# Fitting a minibinder to TsaE

On the tRNA threonylcarbamoyladenosine biosynthesis protein TsaE from Planctomycetaceae, a helical stretch and its neighboring loops form a patch of hydrophobic side chains mixed with acidic ones. A 63-residue minibinder covers this surface with two helices. The structures and binding effects described here are computed predictions, not measurements.

Target sequence: MLEKQLNTFLANELETLKAGRFLGMSCQEPLIVLLSGQLGAGKTTLTRGIVEGLGGVIDDVSSPTFTLIHEYQARLSVYHLDTYRLKTSAEFFELGVDELLESEAVVLIEWPELVSEYLPADRLEIEIFHQPENTRELTAQATGPTACRVLEKWRELLRDP

Starting binder: MKLTARQIDRRGTRIAIRTYRRYRKEIRRIVGEDNEELLEAVLKATFKAIKAAVKEALEEERQ

Structure prediction before any mutation:
Amino acid sequence: MLEKQLNTFLANELETLKAGRFLGMSCQEPLIVLLSGQLGAGKTTLTRGIVEGLGGVIDDVSSPTFTLIHEYQARLSVYHLDTYRLKTSAEFFELGVDELLESEAVVLIEWPELVSEYLPADRLEIEIFHQPENTRELTAQATGPTACRVLEKWRELLRDP
Amino acid sequence: MKLTARQIDRRGTRIAIRTYRRYRKEIRRIVGEDNEELLEAVLKATFKAIKAAVKEALEEERQ
Repeated sequence: MLEKQLNTFLANELETLKAGRFLGMSCQEPLIVLLSGQLGAGKTTLTRGIVEGLGGVIDDVSSPTFTLIHEYQARLSVYHLDTYRLKTSAEFFELGVDELLESEAVVLIEWPELVSEYLPADRLEIEIFHQPENTRELTAQATGPTACRVLEKWRELLRDP
Repeated sequence: MKLTARQIDRRGTRIAIRTYRRYRKEIRRIVGEDNEELLEAVLKATFKAIKAAVKEALEEERQ
């Protein structure tokens, strides 16, 4: 519990991107990442950073709200899901996520609340909050061993001046 | 070949999702097509049960 949480302040969009880059650099094995936060909080910017940190090209990283799933090529494949428009958990089961879980990939899910109980337990849960003066607070919690290893590496990168 | 705890968890989740999809028409026929609240409850219960059973079976093979 004590070493399973991380909080950090993001002064601007560039810092959100940099935080994502450090997270991507911390990923050496498949990981489930849940991204919560209000519209415009920086979830997709963080995702761009993660793809960049994994060595991928960020030009096409965008929210998959209407297409539901985007795939980005990187050191580990990145599947970027947005479940905002799903009305039921049954619709989630129809997306073929079971097939994504067979792959050796980073699976990033925006708006995860409807579906979070139907995902593997070992994951990194991230929330980005709006704060005054167009700043952000980011909190993260690791819920299993793989996520804990990634969180520890990410914490080190964020703290190393 | 020895499965890790992560592999067991992911495989259990995958199988639980796949099993529900294989039987969803039967479940809907029993529940009623318009009873989304009951469908959601049945989905949650069956996912949990299947995942637990699969994980237990995989843990036994790991031994």

Each mutant makes two replacements in the template, meaning the best binder so far.

1. T13Y enlarges a threonine resting on target L101, L119 and P120, and L43V shortens a leucine against target S89, A90, F93 and Y118. With both, the binder likely ranks far below the template. Y13 adds target D98 and Y118, while V43 loses S89 and Y118. Crowding at one site or thinner packing at the other could be responsible.

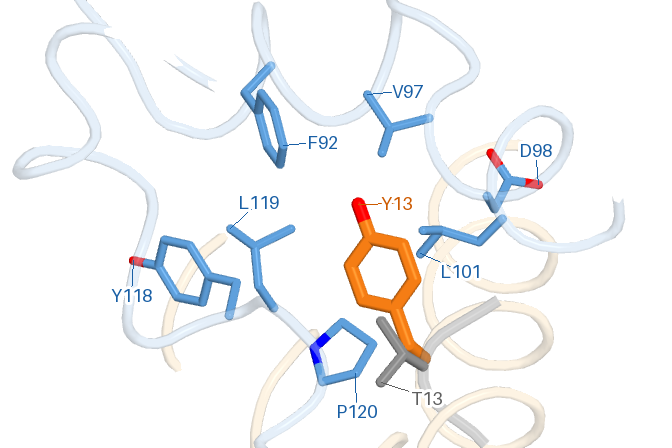
T13Y, with the old side chain gray, the new one orange, and target residues including L101, L119 and P120 blue. These views use one predicted model apiece and draw its polar contacts as dashes; the text follows the consensus of the predictions, so the two can differ.

2. The binder is altered by D9Q and R14Q. D9 hydrogen-bonds to the backbone of target A121, and R14 forms a salt bridge with target E102. The predicted grip is greatly loosened. No reliable bound arrangement emerges, so contacts cannot explain the loss.

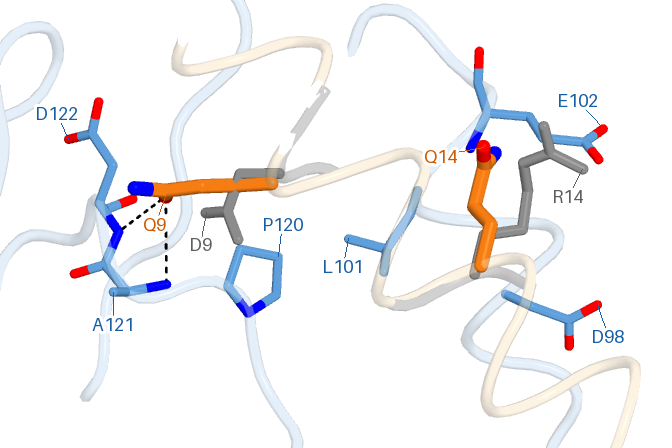
D9Q and R14Q near target E102, P120 and A121.

3. R14A removes that bridge to target E102, and I17L reshapes a side chain lying on target F93 and D98. Our model estimates that the pair boosts binding. Both positions keep their packing partners, and binder D9 gains a hydrogen bond to the backbone of target D122. Leucine suits a helix better than isoleucine does, which may help. Both replacements enter the template.

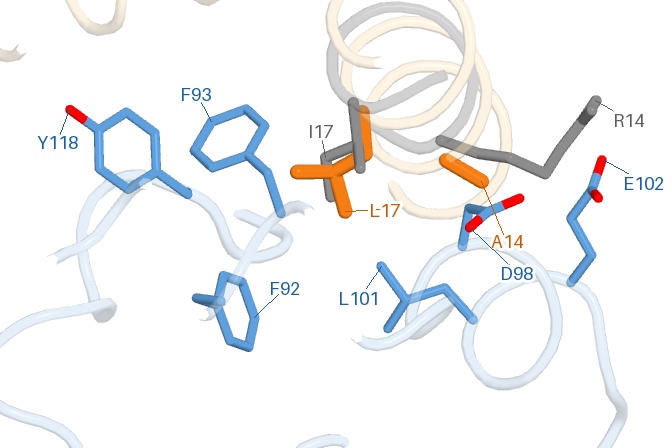
R14A and I17L beside target F93, D98 and E102.

4. D9F and R10V replace residues that hydrogen-bond to the target backbone, the first at A121 and D122, the second at L101 and A105. Think of this as a large predicted downgrade to binding. The mutant cannot be placed with confidence, perhaps because neither new side chain can form those bonds.

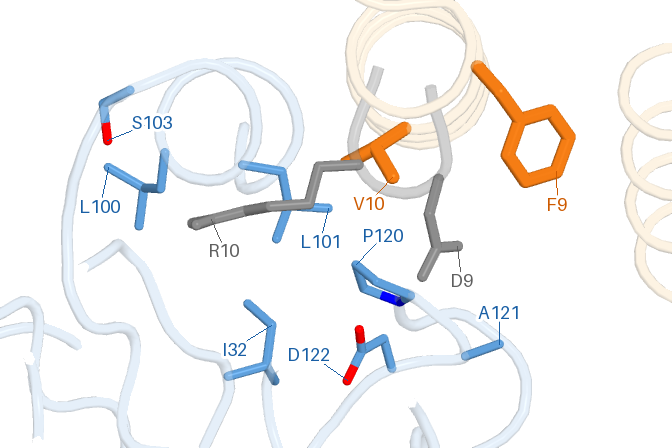
D9F and R10V overlaid on the template's pose, near target L101, A121 and D122.

5. L17I restores isoleucine against target F93 and D98, and F47P removes a ring touching target F93 and Y118. From what the model says, this likely diminishes binding sharply. Both positions keep their neighbors, but proline may distort the second helix, and part of mutant 3 is undone.

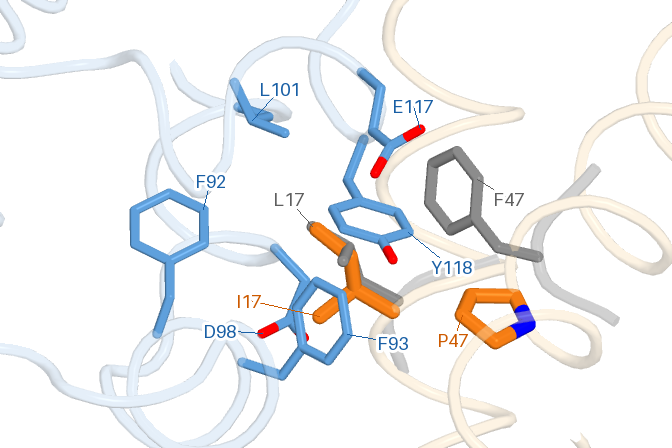
L17I and F47P with target F93, D98 and Y118.

6. R18K and R21Q change two arginines that pair with target D98, with binder R18 also reaching target E102. This mutant likely ranks far below the template as a binder. Its position on the target is uncertain. Glutamine has no charge and lysine has less reach than arginine, so the salt bridges may suffer.

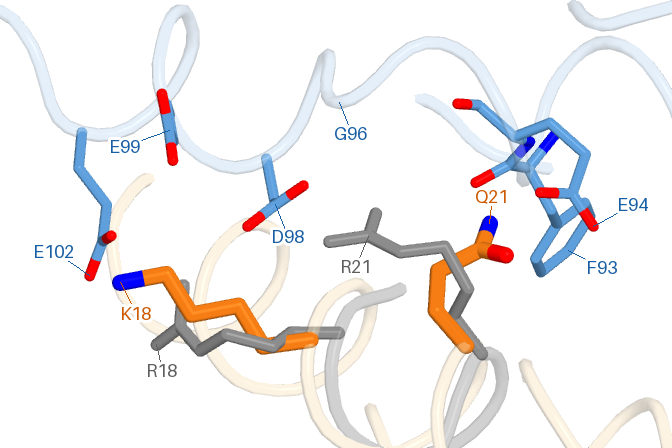
R18K and R21Q overlaid on the template's pose, near target F93, D98 and E102.

7. The binder is altered by D9E, lengthening the side chain bonded to target A121 and D122, and L17E, replacing the leucine on target F93 and D98. Its modelled grip is much looser. No convincing pose is found, though a carboxylate would plausibly fit badly between an aromatic ring and another acid.

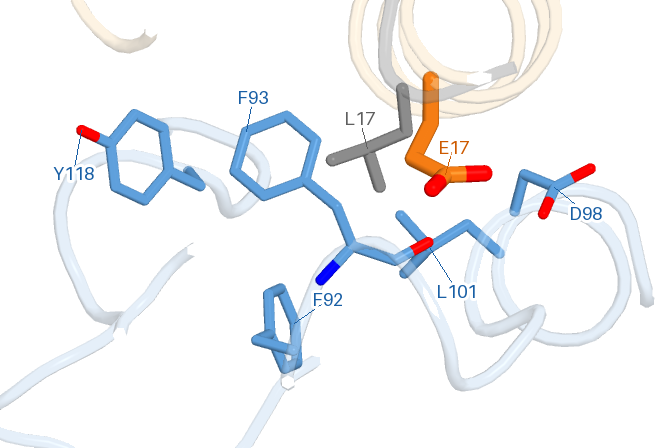
L17E overlaid on the template's pose, by target F93 and D98.

8. R18Y and R21S replace both arginines that bridge to target D98. Our model estimates that they greatly diminish binding. Y18 only grazes target D98, and S21 hardly reaches target F93. As in mutant 6, this acidic stretch seems to need positive partners.

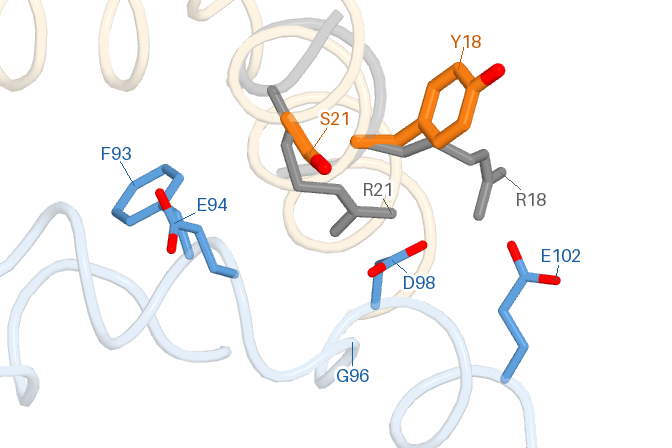
R18Y and R21S facing target F93, D98 and E102.

9. Q7E changes a residue with no lasting target contact, and E40I replaces one hydrogen-bonded to target S89. Think of the pair as a downgrade to predicted binding. E7 stays unengaged, and I40 leans on target T88. The lost hydrogen bond may matter, though contacts around binder R6 and D9 also shift.

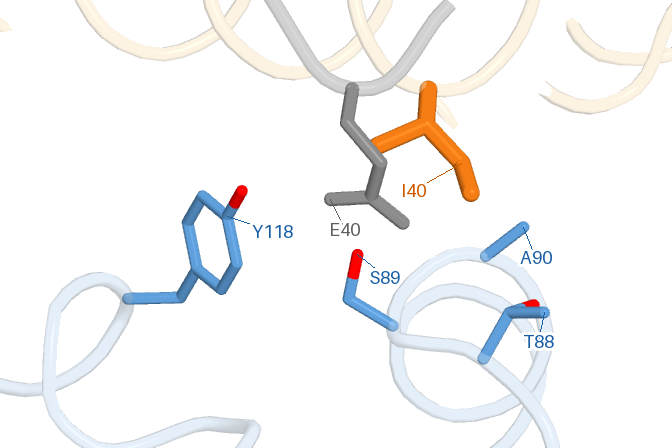
E40I beside target T88 and S89.

10. R11E and R28A replace arginines that merely brush target E102 and A90, respectively. From what the model says, binding likely falls steeply. A28 makes no steady contact, while E11 sits near target E102. Repulsion between those acids, along with less positive charge overall, is a plausible cause.

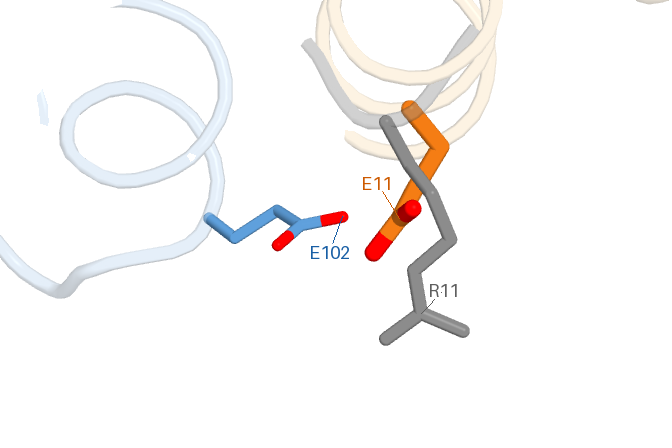
R11E next to target E102.

11. D9L replaces the aspartate bonded to target A121 and D122, and A14H enlarges the alanine against target D98 and E102. With these, the binder likely ranks far below the template. There is no dependable pose to inspect, but leucine cannot supply aspartate's hydrogen bonds, which may contribute.

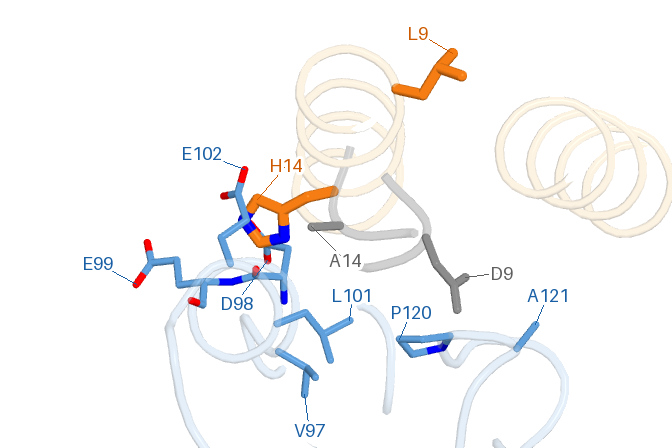
D9L and A14H overlaid on the template's pose, near target D98, E102 and A121.

12. The binder is altered by A14R, beside target D98 and E102, and E40A, at the hydrogen bond to target S89. Its predicted grip stays about as it was, and the template is kept. R14 regains its bridge to target E102, while A40 scarcely meets S89. The effects may cancel, or both may be small.

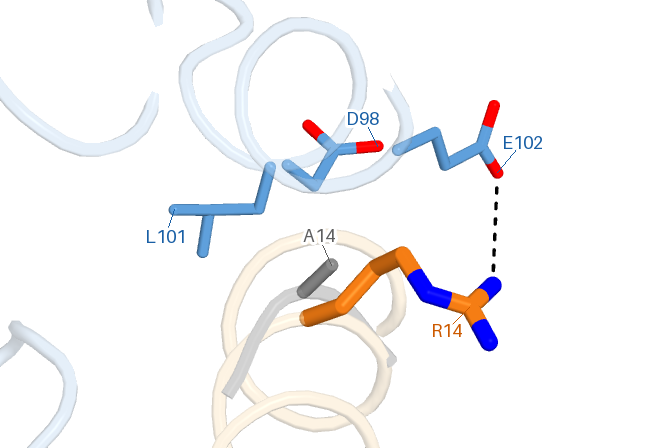
A14R with target D98, L101 and E102.

13. R6K changes an arginine that bridges to target E29 and E104 and rests on P30 and T146, while E40D shortens the partner of target S89. Our model estimates that binding is greatly diminished. D40 keeps the hydrogen bond, but K6 retains only target E29. Lysine probably cannot span as many partners as arginine's broad tip.

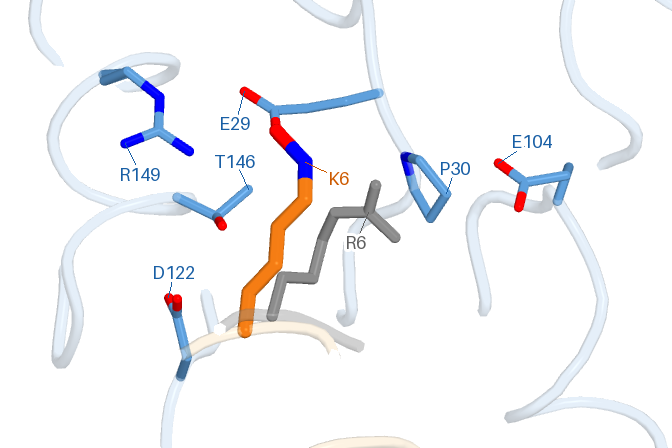
R6K among target E29, P30, E104 and T146.

14. A14D replaces the alanine on target D98 and E102, and R24L removes a salt bridge to target E94. Think of this as a major downgrade to expected binding. The model settles on no clear placement. An acid facing two acids could be at fault, as could the missing bridge.

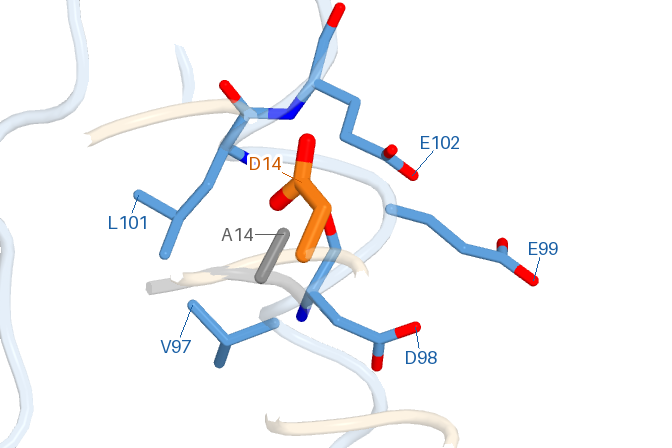
A14D overlaid on the template's pose, near target D98 and E102.

15. R6Q neutralizes the partner of target E29 and E104, and F47Q replaces the ring on target F93 and Y118. From what the model says, the pair likely weakens binding considerably. Q6 touches only target D122, and Q47 hydrogen-bonds to the backbone of target Y118 but leaves F93. That bond apparently cannot repay the lost salt bridges and aromatic packing.

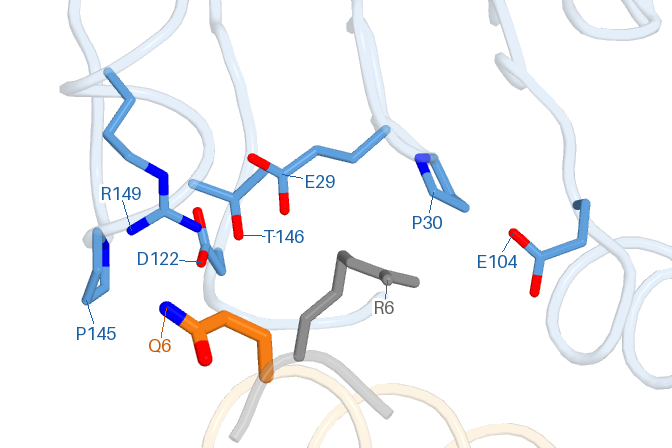
R6Q among target E29, E104 and D122.

16. Y20M changes a tyrosine lying on target F93, and R24Y changes the arginine paired with target E94. With both, the binder likely ranks above the template. M20 still meets F93, while Y24 covers target A90, F93 and E94 and hydrogen-bonds to E94. Broader packing that keeps a polar link may outweigh the salt bridge. Both replacements are carried forward.

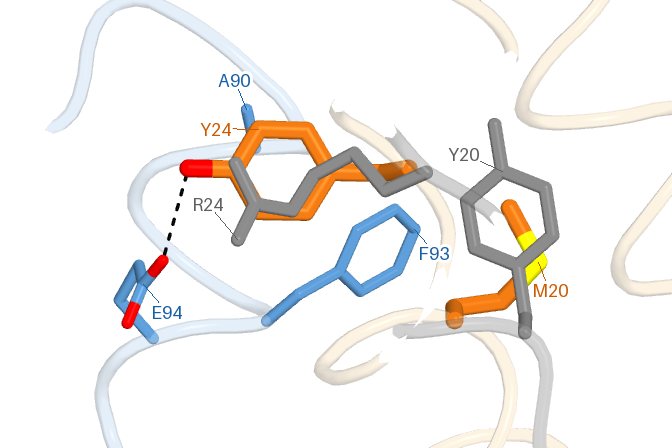
Y20M and R24Y against target A90, F93 and E94.

17. The binder is altered by R6K and T13I. R6 now engages target P30, D122 and T146, and T13 rests on target L101, L119 and P120. The computed grip is loosened. I13 keeps the same neighbors, while K6 holds target T146 and trades P30 and D122 for E29. As in mutant 13, lysine may be a poor substitute here.

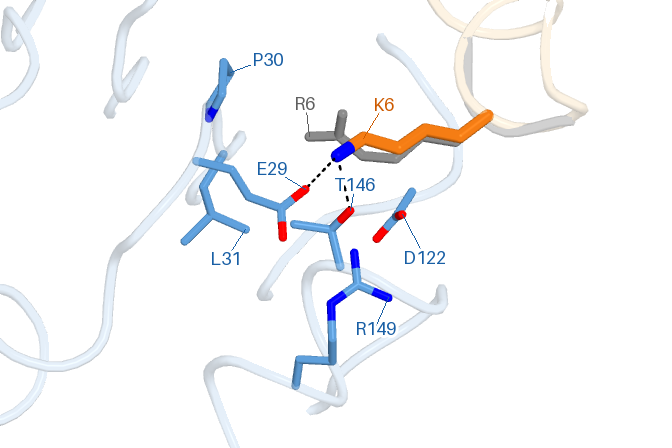
R6K near target E29, P30, D122 and T146.

18. M20F replaces the methionine on target F93, and Y24R replaces the tyrosine spanning target A90, F93 and E94. Our model estimates a large drop in binding. F20 and R24 reach the same partners, with the salt bridge to target E94 restored, so the contacts explain little. Methionine and tyrosine may simply fit together better.

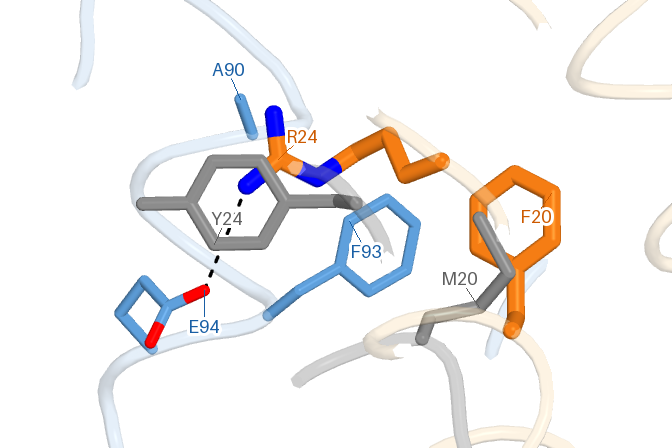
M20F and Y24R against target A90, F93 and E94.

19. R10W replaces an arginine that hydrogen-bonds to the backbone of target L101 and touches P120, while R62Q changes a residue with no steady target contact. Think of the pair as a predicted upgrade to binding. W10 spreads across target P30, L31, I32, L101 and P120, and Q62 stays unengaged. Covering this hydrophobic patch is the likelier explanation, although neither replacement is tested alone. Both are kept.

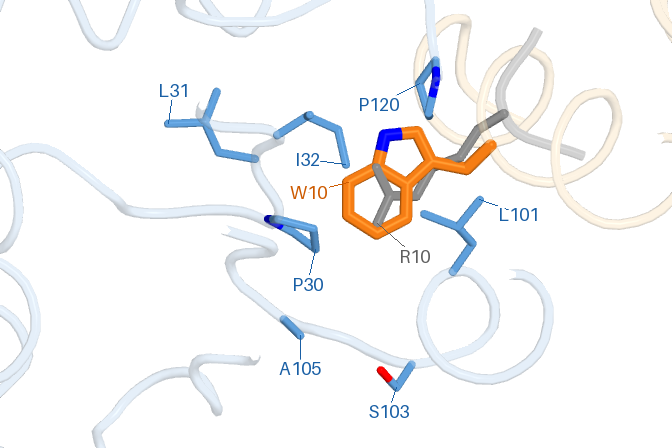
R10W with target P30, L31, I32, L101 and P120.

The best design is mutant 19, which carries R10W, R14A, I17L, Y20M, R24Y and R62Q. It is predicted to bind far better than the starting binder, and its interface is modelled with confidence.

Final binder: MKLTARQIDWRGTAIALRTMRRYYKEIRRIVGEDNEELLEAVLKATFKAIKAAVKEALEEEQQ

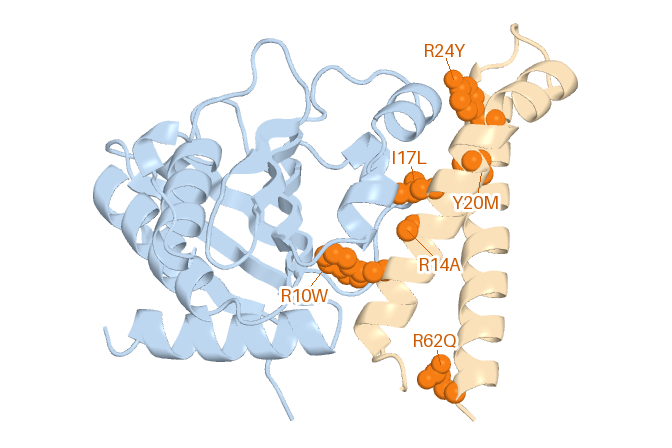
The final complex, with the target pale blue, the binder pale orange and the side chains that differ from the start as orange spheres.

What does TsaE want from a binder? Because the replacements come in pairs, each position's preference is an inference. The predictions favor close packing along the first helix: a large aromatic at binder position 10, a compact threonine at 13, and leucine, methionine and tyrosine at 17, 20 and 24 around target F93. On the second helix, hydrophobic L43 and F47 cover target F93 and Y118.

Around that core, they favor binder arginines at 6, 18 and 21 facing target acids, aspartate at 9 for the backbone of target A121 and D122, and, less firmly, glutamate at 40 for target S89. Alanine is enough at 14. They argue against acids at binder positions 11, 14 and 17, near target D98 and E102, and against stripping out those arginines, putting a bulky ring at 13, or trading F47 for proline or glutamine.